The target was the bacterial hydrogenase-2 operon protein HybE.

Target sequence: MHSEFPHDEPPEQGMAAGRVGFDSDPAAQLIAQYQQIATGEMHDLPFYRAGIPVSAVMRPFDGQWIGCVLTPWMLSVVILPGPDQAWPARKIGDRLALQLPRGNMTFMVGELPQSGQLLSCSLMSPLDPHLEAEQAEQLMRDTLTMLLSLPVTETHEVDLSRRALFSRRG

Starting nanobody, numbered sequentially along the chain: EVKLVESGGGLVQPGGSLRLSCAASGFDYVIDNMGWYRQTPGKQRDLVADIFDNGITNYGDSVKGRFTISRDNTKNTVYLQMNSLKPEDTAVYYCAAYTFTAFETIYWGQGTQVTVSS

This is the structural model for those sequences.
């Protein structure tokens, strides 16, 4: 028994509420929420890496906030609604495919207590045991940069290339 | 309403085997991490084993090589095969489920007694 404080609202299997987007960079809010989580029962988990800080970087992209969150237990890509967006309510656990510059990624709908609905894609859970704090923070930043970089490509510009990118290859 | 239901505990002789199961209900998605912890009176819960949805596992030092954890993601069910049981393995065994999808929280089962005694 690590704590007898009241149980927070239990996770719902239902809907993450709809919400209006963030007018400014939400990274500080994400960091604060994950820092609070890290001081609770997550701290006692066997895969918790005490030397790894809670950190986040976010950038605007295509009207949304996209970024990476590093915690003592995971590295994740997250998306939050942008300043001019309003997201509908979505079922927690639903999956959405989003088109990023490096290619499509599938995200899962989740919810945080203060920032509300987010989309997330776990990249590393648990963290690599050989990854040190400075390396982990650099990986976080490099990952976001890579996800938003155009592929190294020598294709010719063709107005119809966007339609070709939805190839039926499956 | 989330429920974790453990089964498979009981009395067994030293050297014997037991298989624990824990079914998690109330989730419409795959749980990120499930595991087993054990507790003896007056002590904190100790990790026995856990397993992530991608199959990565961790074991406590005292059970490594003797216990095997596995899971069925389609049922959100975790299993613990316990071999070569010793009296020191006697404890209440708790199932735990950790979700990262909604918000980070830990769910605990009610516990099942495992007793290793001649």
């Amino acid at each position: 028994m690590h704590s007898e404080f009241p149980h927070d609202e239990p996770p719902e299997q239902g809907m993450a509420a709809g919400r209006v987007g963030f007018d400014s960079d939400p990274a500080a809010q994400l960091i604060a929420q994950y820092q609070q989580i890290a001081t609770g029962e997550m701290h006692d988990l066997p895969f918790y890496r005490a030397g790894i800080p809670v950190s986040a970087v976010m950038r605007p992209f295509d009207g949304q906030w996209i970024g990476c969150v590093l915690t003592p237990w995971m590295l994740s890509v997250v998306i939050l609604p942008g300043p001019d967006q309003a997201w509908p309510a979505r079922k927690i656990g639903d999956r959405l495919a989003l088109q990023l510059p490096r290619g499509n990624m599938t995200f899962m709908v989740g919810e945080l207590p203060q920032s509300g609905q987010l989309l997330s894609c776990s990249l590393m859970s648990p963290l690599d045991p050989h990854l040190e704090a400075e390396q982990a923070e650099q990986l976080m930043r490099d990952t976001l940069t890579m996800l938003l970089s155009l592929p190294v490509t020598e294709t010719h510009e063709v107005d119809l290339s966007r339609r070709a990118l939805f190839s039926r290859r499956g | 309403e989330v429920k974790l239901v453990e089964s498979g505990g009981g009395l067994v002789q030293p050297g014997g085997s037991l298989r624990l199961s824990c079914a998690a209900s109330g989730f419409d998605y795959v749980i990120d991490n499930m595991g087993w912890y054990r507790q003896t009176p007056g002590k904190q819960r100790d990790l026995v084993a856990d397993i992530f949805d991608n199959g990565i596992t961790n074991y406590g030092d005292s059970v490594k090589g003797r216990f095997t954890i596995s899971r069925d993601n389609t049922k959100n069910t975790v299993y613990l095969q316990m071999n070569s049981l010793k009296p020191e393995d006697t404890a209440v065994y708790y199932c735990a489920a950790y979700t990262f999808t909604a918000f980070e929280t830990i769910y605990w089962g009610q516990g099942t007694q495992v007793t290793v005694s001649s």

Every structure and binding outcome described here was computed rather than measured.

## Candidate 1: F52M

The binder's Phe52, in CDR2, lay against target loop residues Phe47, Ser125 and Pro126. Were F52M adopted, the prediction ran, the target would be held far more weakly, so the starting design remained the current lead. The variant could not be placed with confidence. Methionine is hydrophobic too, but its flexible chain probably could not replace a flat ring against Phe47 and Pro126.

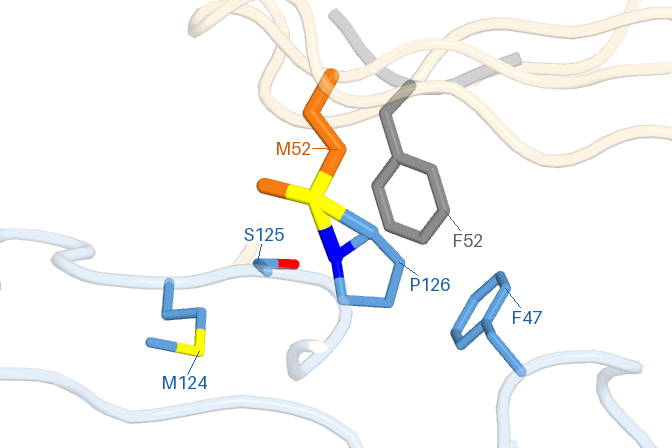
F52M, with the old side chain in gray, the new one in orange, and target Phe47, Met124, Ser125 and Pro126 in blue. Dashes in these pictures mark polar contacts in a single prediction; only those that persist from model to model count as bonds in the text.

## Candidate 2: D28E+Y98I+T101P

In CDR1, Asp28 formed a salt bridge with target Lys91. In CDR3, Tyr98 touched target Leu45 and Phe47, while Thr101 met target Met108 and shared a backbone hydrogen bond with Glu111. Versus the current lead, D28E+Y98I+T101P was predicted to bind better, and all three changes were carried forward.

Glu28 still touched Lys91 but lost the salt bridge, and Ile98 kept both hydrophobic partners. Pro101 rested on target Met74 and Ser120, with a backbone hydrogen bond to Tyr34, and the binder's Glu104 gained a hydrogen bond to target Trp73. CDR3 may have seated better, though no single change could be credited.

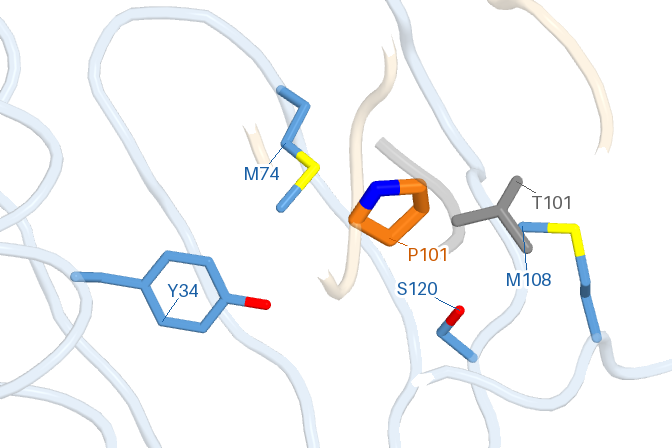
T101P, with the old binder laid onto the new pose, beside target Tyr34, Met74, Met108 and Ser120.

## Candidate 3: I98K

The binder's Ile98 sat against target Leu45 and Phe47. My reading of the prediction was that I98K greatly weakened binding, and isoleucine stayed. No reliable complex emerged, plausibly because this greasy patch offered nothing to compensate for burying lysine's charge.

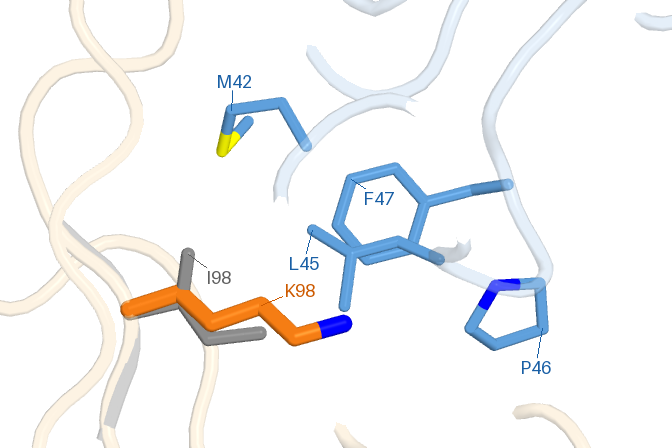
I98K, laid onto the earlier design's pose, beside target Met42, Leu45, Pro46 and Phe47.

## Candidate 4: F52Y

F52Y added a hydroxyl to the CDR2 ring that contacted target Phe47, Ser125 and Pro126. The computed comparison with the current lead came out far worse, and the change was dropped. The model found no convincing placement. The hydroxyl may have lacked room or a polar partner; taken with the methionine result, this suggested a site fitted to a plain phenyl ring.

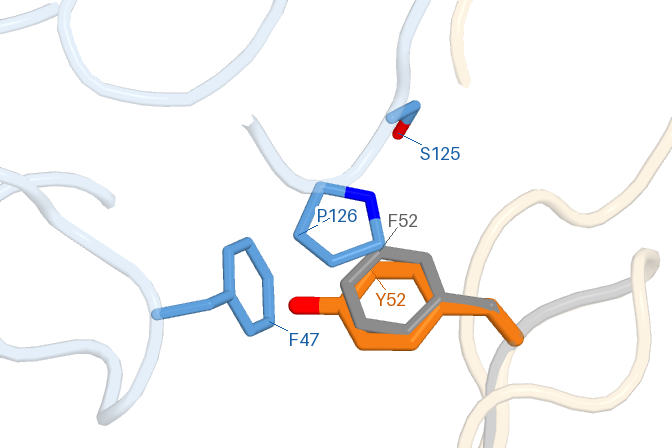
F52Y, laid onto the earlier design's pose, beside target Phe47, Ser125 and Pro126.

## Candidate 5: F100M+P101W+A102I

Along CDR3, Phe100 touched target Met42, Phe47 and Trp73; Pro101 engaged target Tyr34, Met74 and Ser120; and Ala102 met target Gly110, Glu111 and Leu118. Given F100M+P101W+A102I, the binder was expected to bind worse, so the current lead stood.

Met100 kept the old partners and added target Met74. Trp101 lay instead on target Gly93 and Met108, and Ile102 on Ile92 and Gly110, while the binder's Glu104 lost its hydrogen bond to Trp73. Extra bulk may have displaced the loop, but the three effects could not be separated.

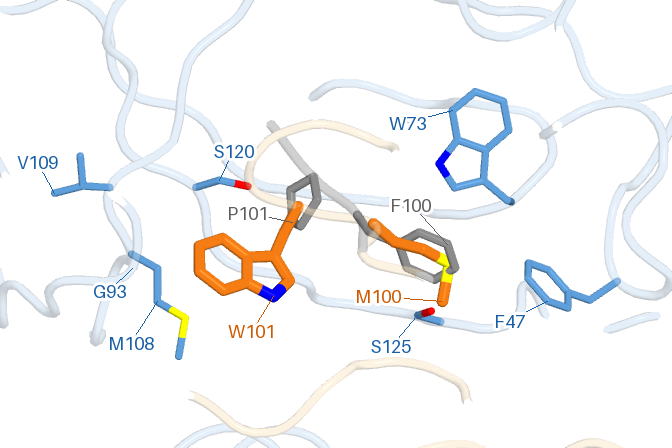
P101W and F100M among target Phe47, Trp73, Gly93, Met108, Val109, Ser120 and Ser125.

## Candidate 6: E28I+I56T+I106K

Each CDR received a change. Glu28 had touched target Lys91, Ile56 target Pro126, and Ile106 target Glu41 and Leu45. With E28I+I56T+I106K adopted, the modelled hold on the target was far weaker, and none was kept. There was no trustworthy pose to explain why. Lysine might have paired with Glu41, but the changes at 56 and 106 both gave up hydrophobic side chains that had met nonpolar partners.

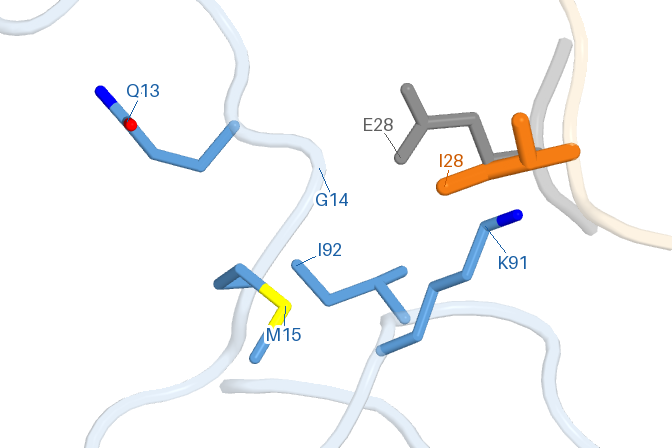
E28I near target Gln13, Gly14, Met15, Lys91 and Ile92.

## Candidate 7: N33I

Asn33, in the binder's CDR1, leaned on target Phe47. Compared with the current lead, N33I bound worse in the prediction and was set aside. Ile33 touched the same ring, so the contacts did not explain the loss. A more hydrophobic neighbour for Phe47 was not automatically a better one.

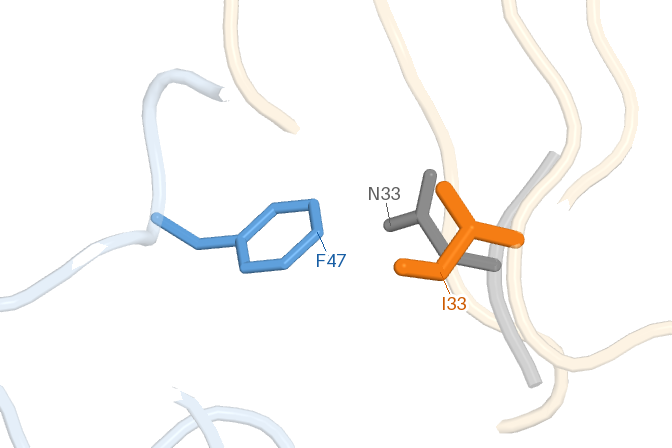
N33I beside target Phe47.

## Candidate 8: E28D

The binder's Glu28 touched target Lys91 without forming a salt bridge, and E28D restored the starting residue. I took from the model that this strengthened binding, and the candidate became the current lead. The salt bridge returned, perhaps because the shorter side chain positioned its carboxylate better. The gain in candidate 2 therefore probably came from Y98I, T101P or both.

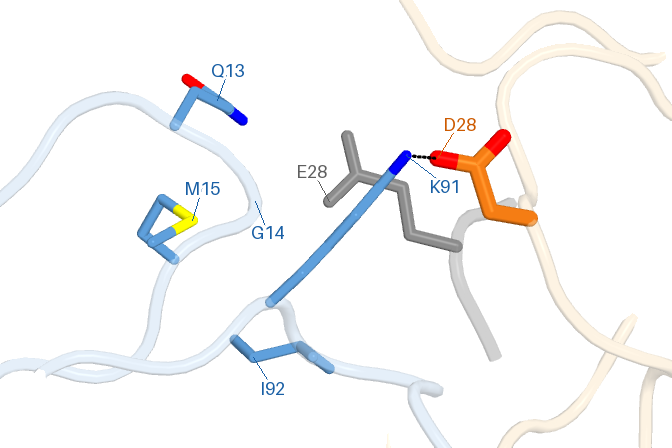
E28D near target Gln13, Gly14, Met15, Lys91 and Ile92.

## Candidate 9: A102G

A102G removed the methyl from a CDR3 residue that, in the current lead, only grazed target Glu111. Set against that lead, the computed result was worse, and alanine was retained. Gly102 made a backbone hydrogen bond with Glu111, but the binder's Pro101 lost contact with target Met108. Glycine's freedom may have loosened this part of the loop.

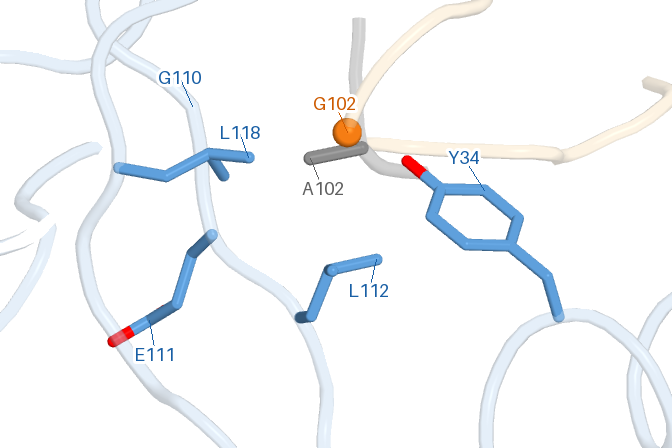
A102G among target Tyr34, Gly110, Glu111, Leu112 and Leu118.

## Candidate 10: F103G

Next along CDR3, Phe103 rested against target Glu111. Once given F103G, the binder was predicted to bind better, and this became the current lead. Gly103 merely brushed target Ile37, Glu111 and Leu112, and the binder's Asn33 left target Phe47. Added contact could not account for the gain; possibly the ring had been awkward to accommodate, or glycine eased the turn.

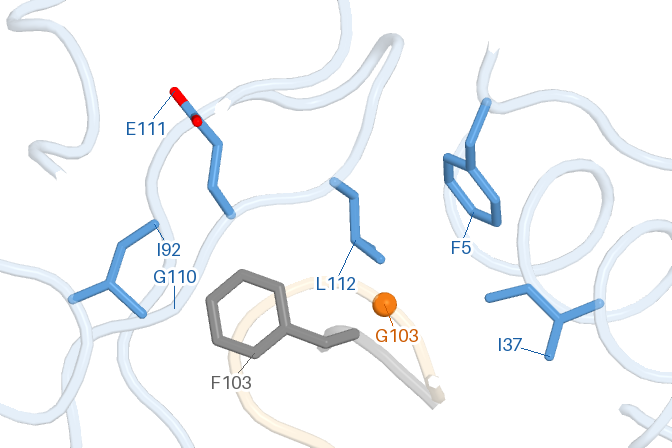
F103G among target Phe5, Ile37, Ile92, Gly110, Glu111 and Leu112.

## Candidate 11: A102R+G103P+E104R

In CDR3, Ala102 now touched target Ile92, and Gly103 skimmed target Ile37, Glu111 and Leu112. Glu104 lay against target Ile37, Met42 and Trp73, hydrogen bonding to the tryptophan. Had A102R+G103P+E104R been adopted, the predicted grip would have been far weaker, so the current lead stayed.

The binder shifted. Arg102 scarcely reached Glu111, Pro103 only grazed Ile92, and Arg104 found no steady partner. Binder Ile98 and Phe100 picked up Met42 and Asn33 regained target Phe47, but Pro101 lost target Met108. Two bulky cations and a stiffened backbone probably did not fit, though each change's share was unclear.

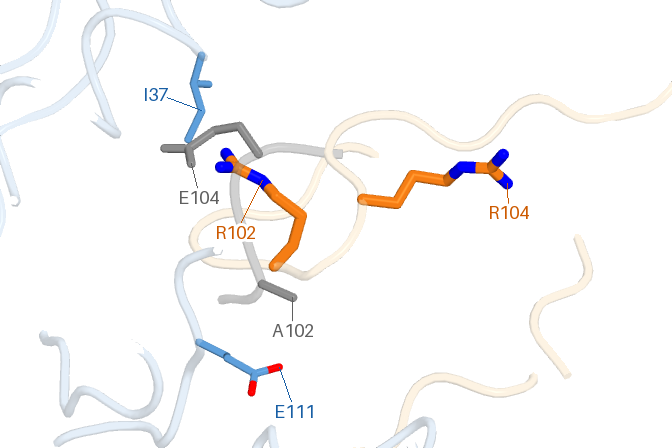
E104R and A102R, with the old binder laid onto the new pose, beside target Ile37 and Glu111.

## Candidate 12: E104D

E104D shortened the CDR3 side chain that touched target Ile37 and Met42 and hydrogen bonded to Trp73. As I read the calculation, it weakened binding greatly, and glutamate was kept. Asp104 preserved those contacts, but binder Asn54 lost its hydrogen bond to the backbone of target Ser125, and Ala102 came off target Ile92. Reaching Trp73 with a shorter arm may have strained the fit elsewhere.

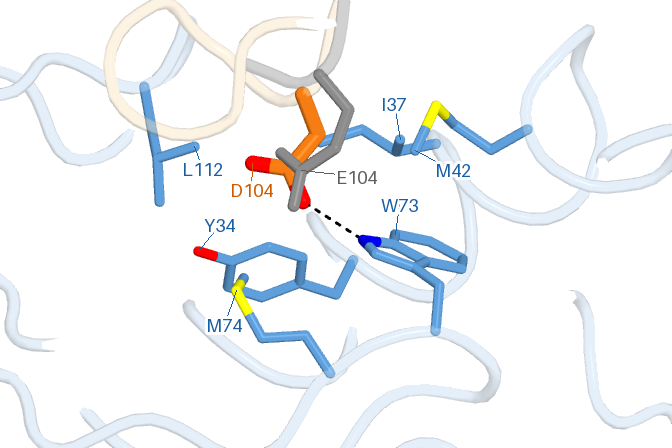
E104D among target Tyr34, Ile37, Met42, Trp73, Met74 and Leu112.

## Candidate 13: D28E+F100L+Y107H

The binder's Asp28 paired with target Lys91, Phe100 sat on target Trp73 and Met74, and Tyr107, at the end of CDR3, had no consistent contact. For D28E+F100L+Y107H against the current lead, the computed verdict was far worse, and all three were discarded.

Glu28 kept the salt bridge this time and touched target Gln13, Leu100 kept both partners, and His107 remained unengaged. Binder Asn33 gained target Phe47, while Ala102 lost target Ile92. These modest differences did not explain so large a drop, although glutamate at 28 had already fared worse than aspartate.

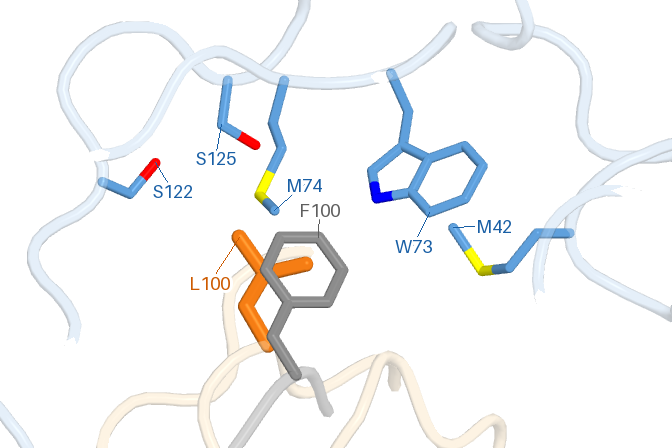
F100L among target Met42, Trp73, Met74, Ser122 and Ser125.

## Candidate 14: P101I

Pro101 in CDR3 now touched target Met108 and shared a backbone hydrogen bond with Glu111. If given P101I, the binder was expected to bind about as well, and proline stayed. Ile101 kept both interactions and added target Ile92, Val109 and Gly110. Binder Gly103 gained a backbone hydrogen bond with Glu111, but Tyr29 lost Met108. Gains and losses may have cancelled, and proline's rigidity appeared dispensable.

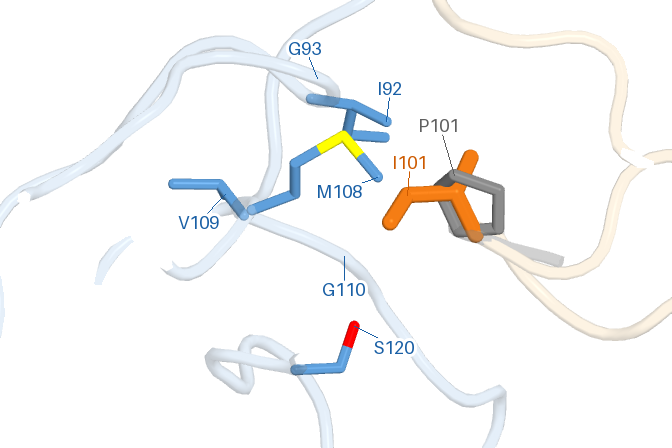
P101I among target Ile92, Gly93, Met108, Val109, Gly110 and Ser120.

## Candidate 15: F27R

Phe27, in the binder's CDR1, had no persistent contact with the target. With F27R in place, the target was predicted to be held far more weakly, and the change was rejected.

Arg27 hydrogen bonded to the backbone of target Gln13 and touched Gly14, but brought its positive charge close to Lys91. The pose moved, separating binder Asp28 from Lys91 and Tyr29 from target Met108. Binder Val30, Asp32 and Asn33 gained contacts with target Met108, Ser125 and Phe47, respectively. Charge repulsion was a plausible cause, as was the loss of a ring supporting CDR1.

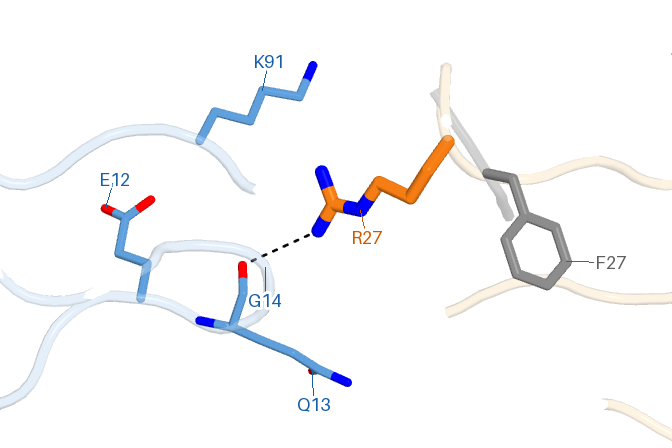
F27R near target Glu12, Gln13, Gly14 and Lys91.

## What the predictions favored

The best design overall was candidate 10, which carried Y98I+T101P+F103G and was predicted, with a confidently modelled interface, to bind far better than the start.

Final sequence: EVKLVESGGGLVQPGGSLRLSCAASGFDYVIDNMGWYRQTPGKQRDLVADIFDNGITNYGDSVKGRFTISRDNTKNTVYLQMNSLKPEDTAVYYCAAITFPAGETIYWGQGTQVTVSS

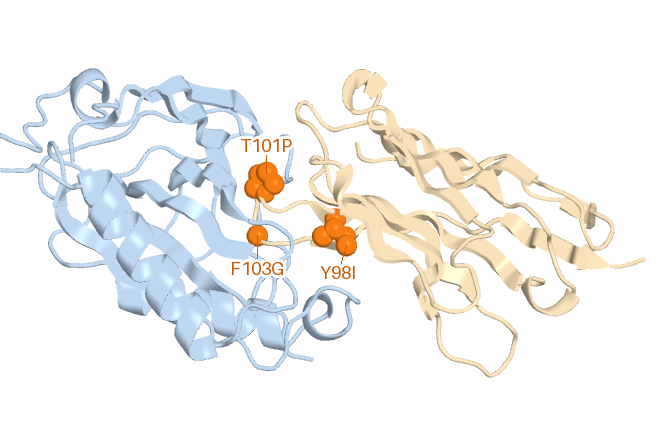
The final complex, with the target in pale blue, the binder in pale orange, and side chains that differ from the start as orange spheres.

The predictions favored a hydrophobic binder surface over the target's Leu45, Pro46, Phe47, Trp73 and Pro126. Phe52 tolerated neither methionine nor tyrosine, and position 98 accepted isoleucine but not lysine. Ile56, Phe100 and Ile106 also looked worth keeping, though they were changed only in combinations. Framework Tyr37 and Leu47, which covered target Pro46, went untested.

Among polar contacts, the models favored acids of particular lengths: aspartate at binder position 28 for target Lys91, and glutamate at 104 for target Trp73. At the CDR3 tip they preferred proline or isoleucine at 101, alanine over glycine at 102, and glycine over phenylalanine at 103. They argued against crowding that tip with bulky or positive side chains, putting isoleucine at 33, or placing arginine at 27, near the target's Lys91.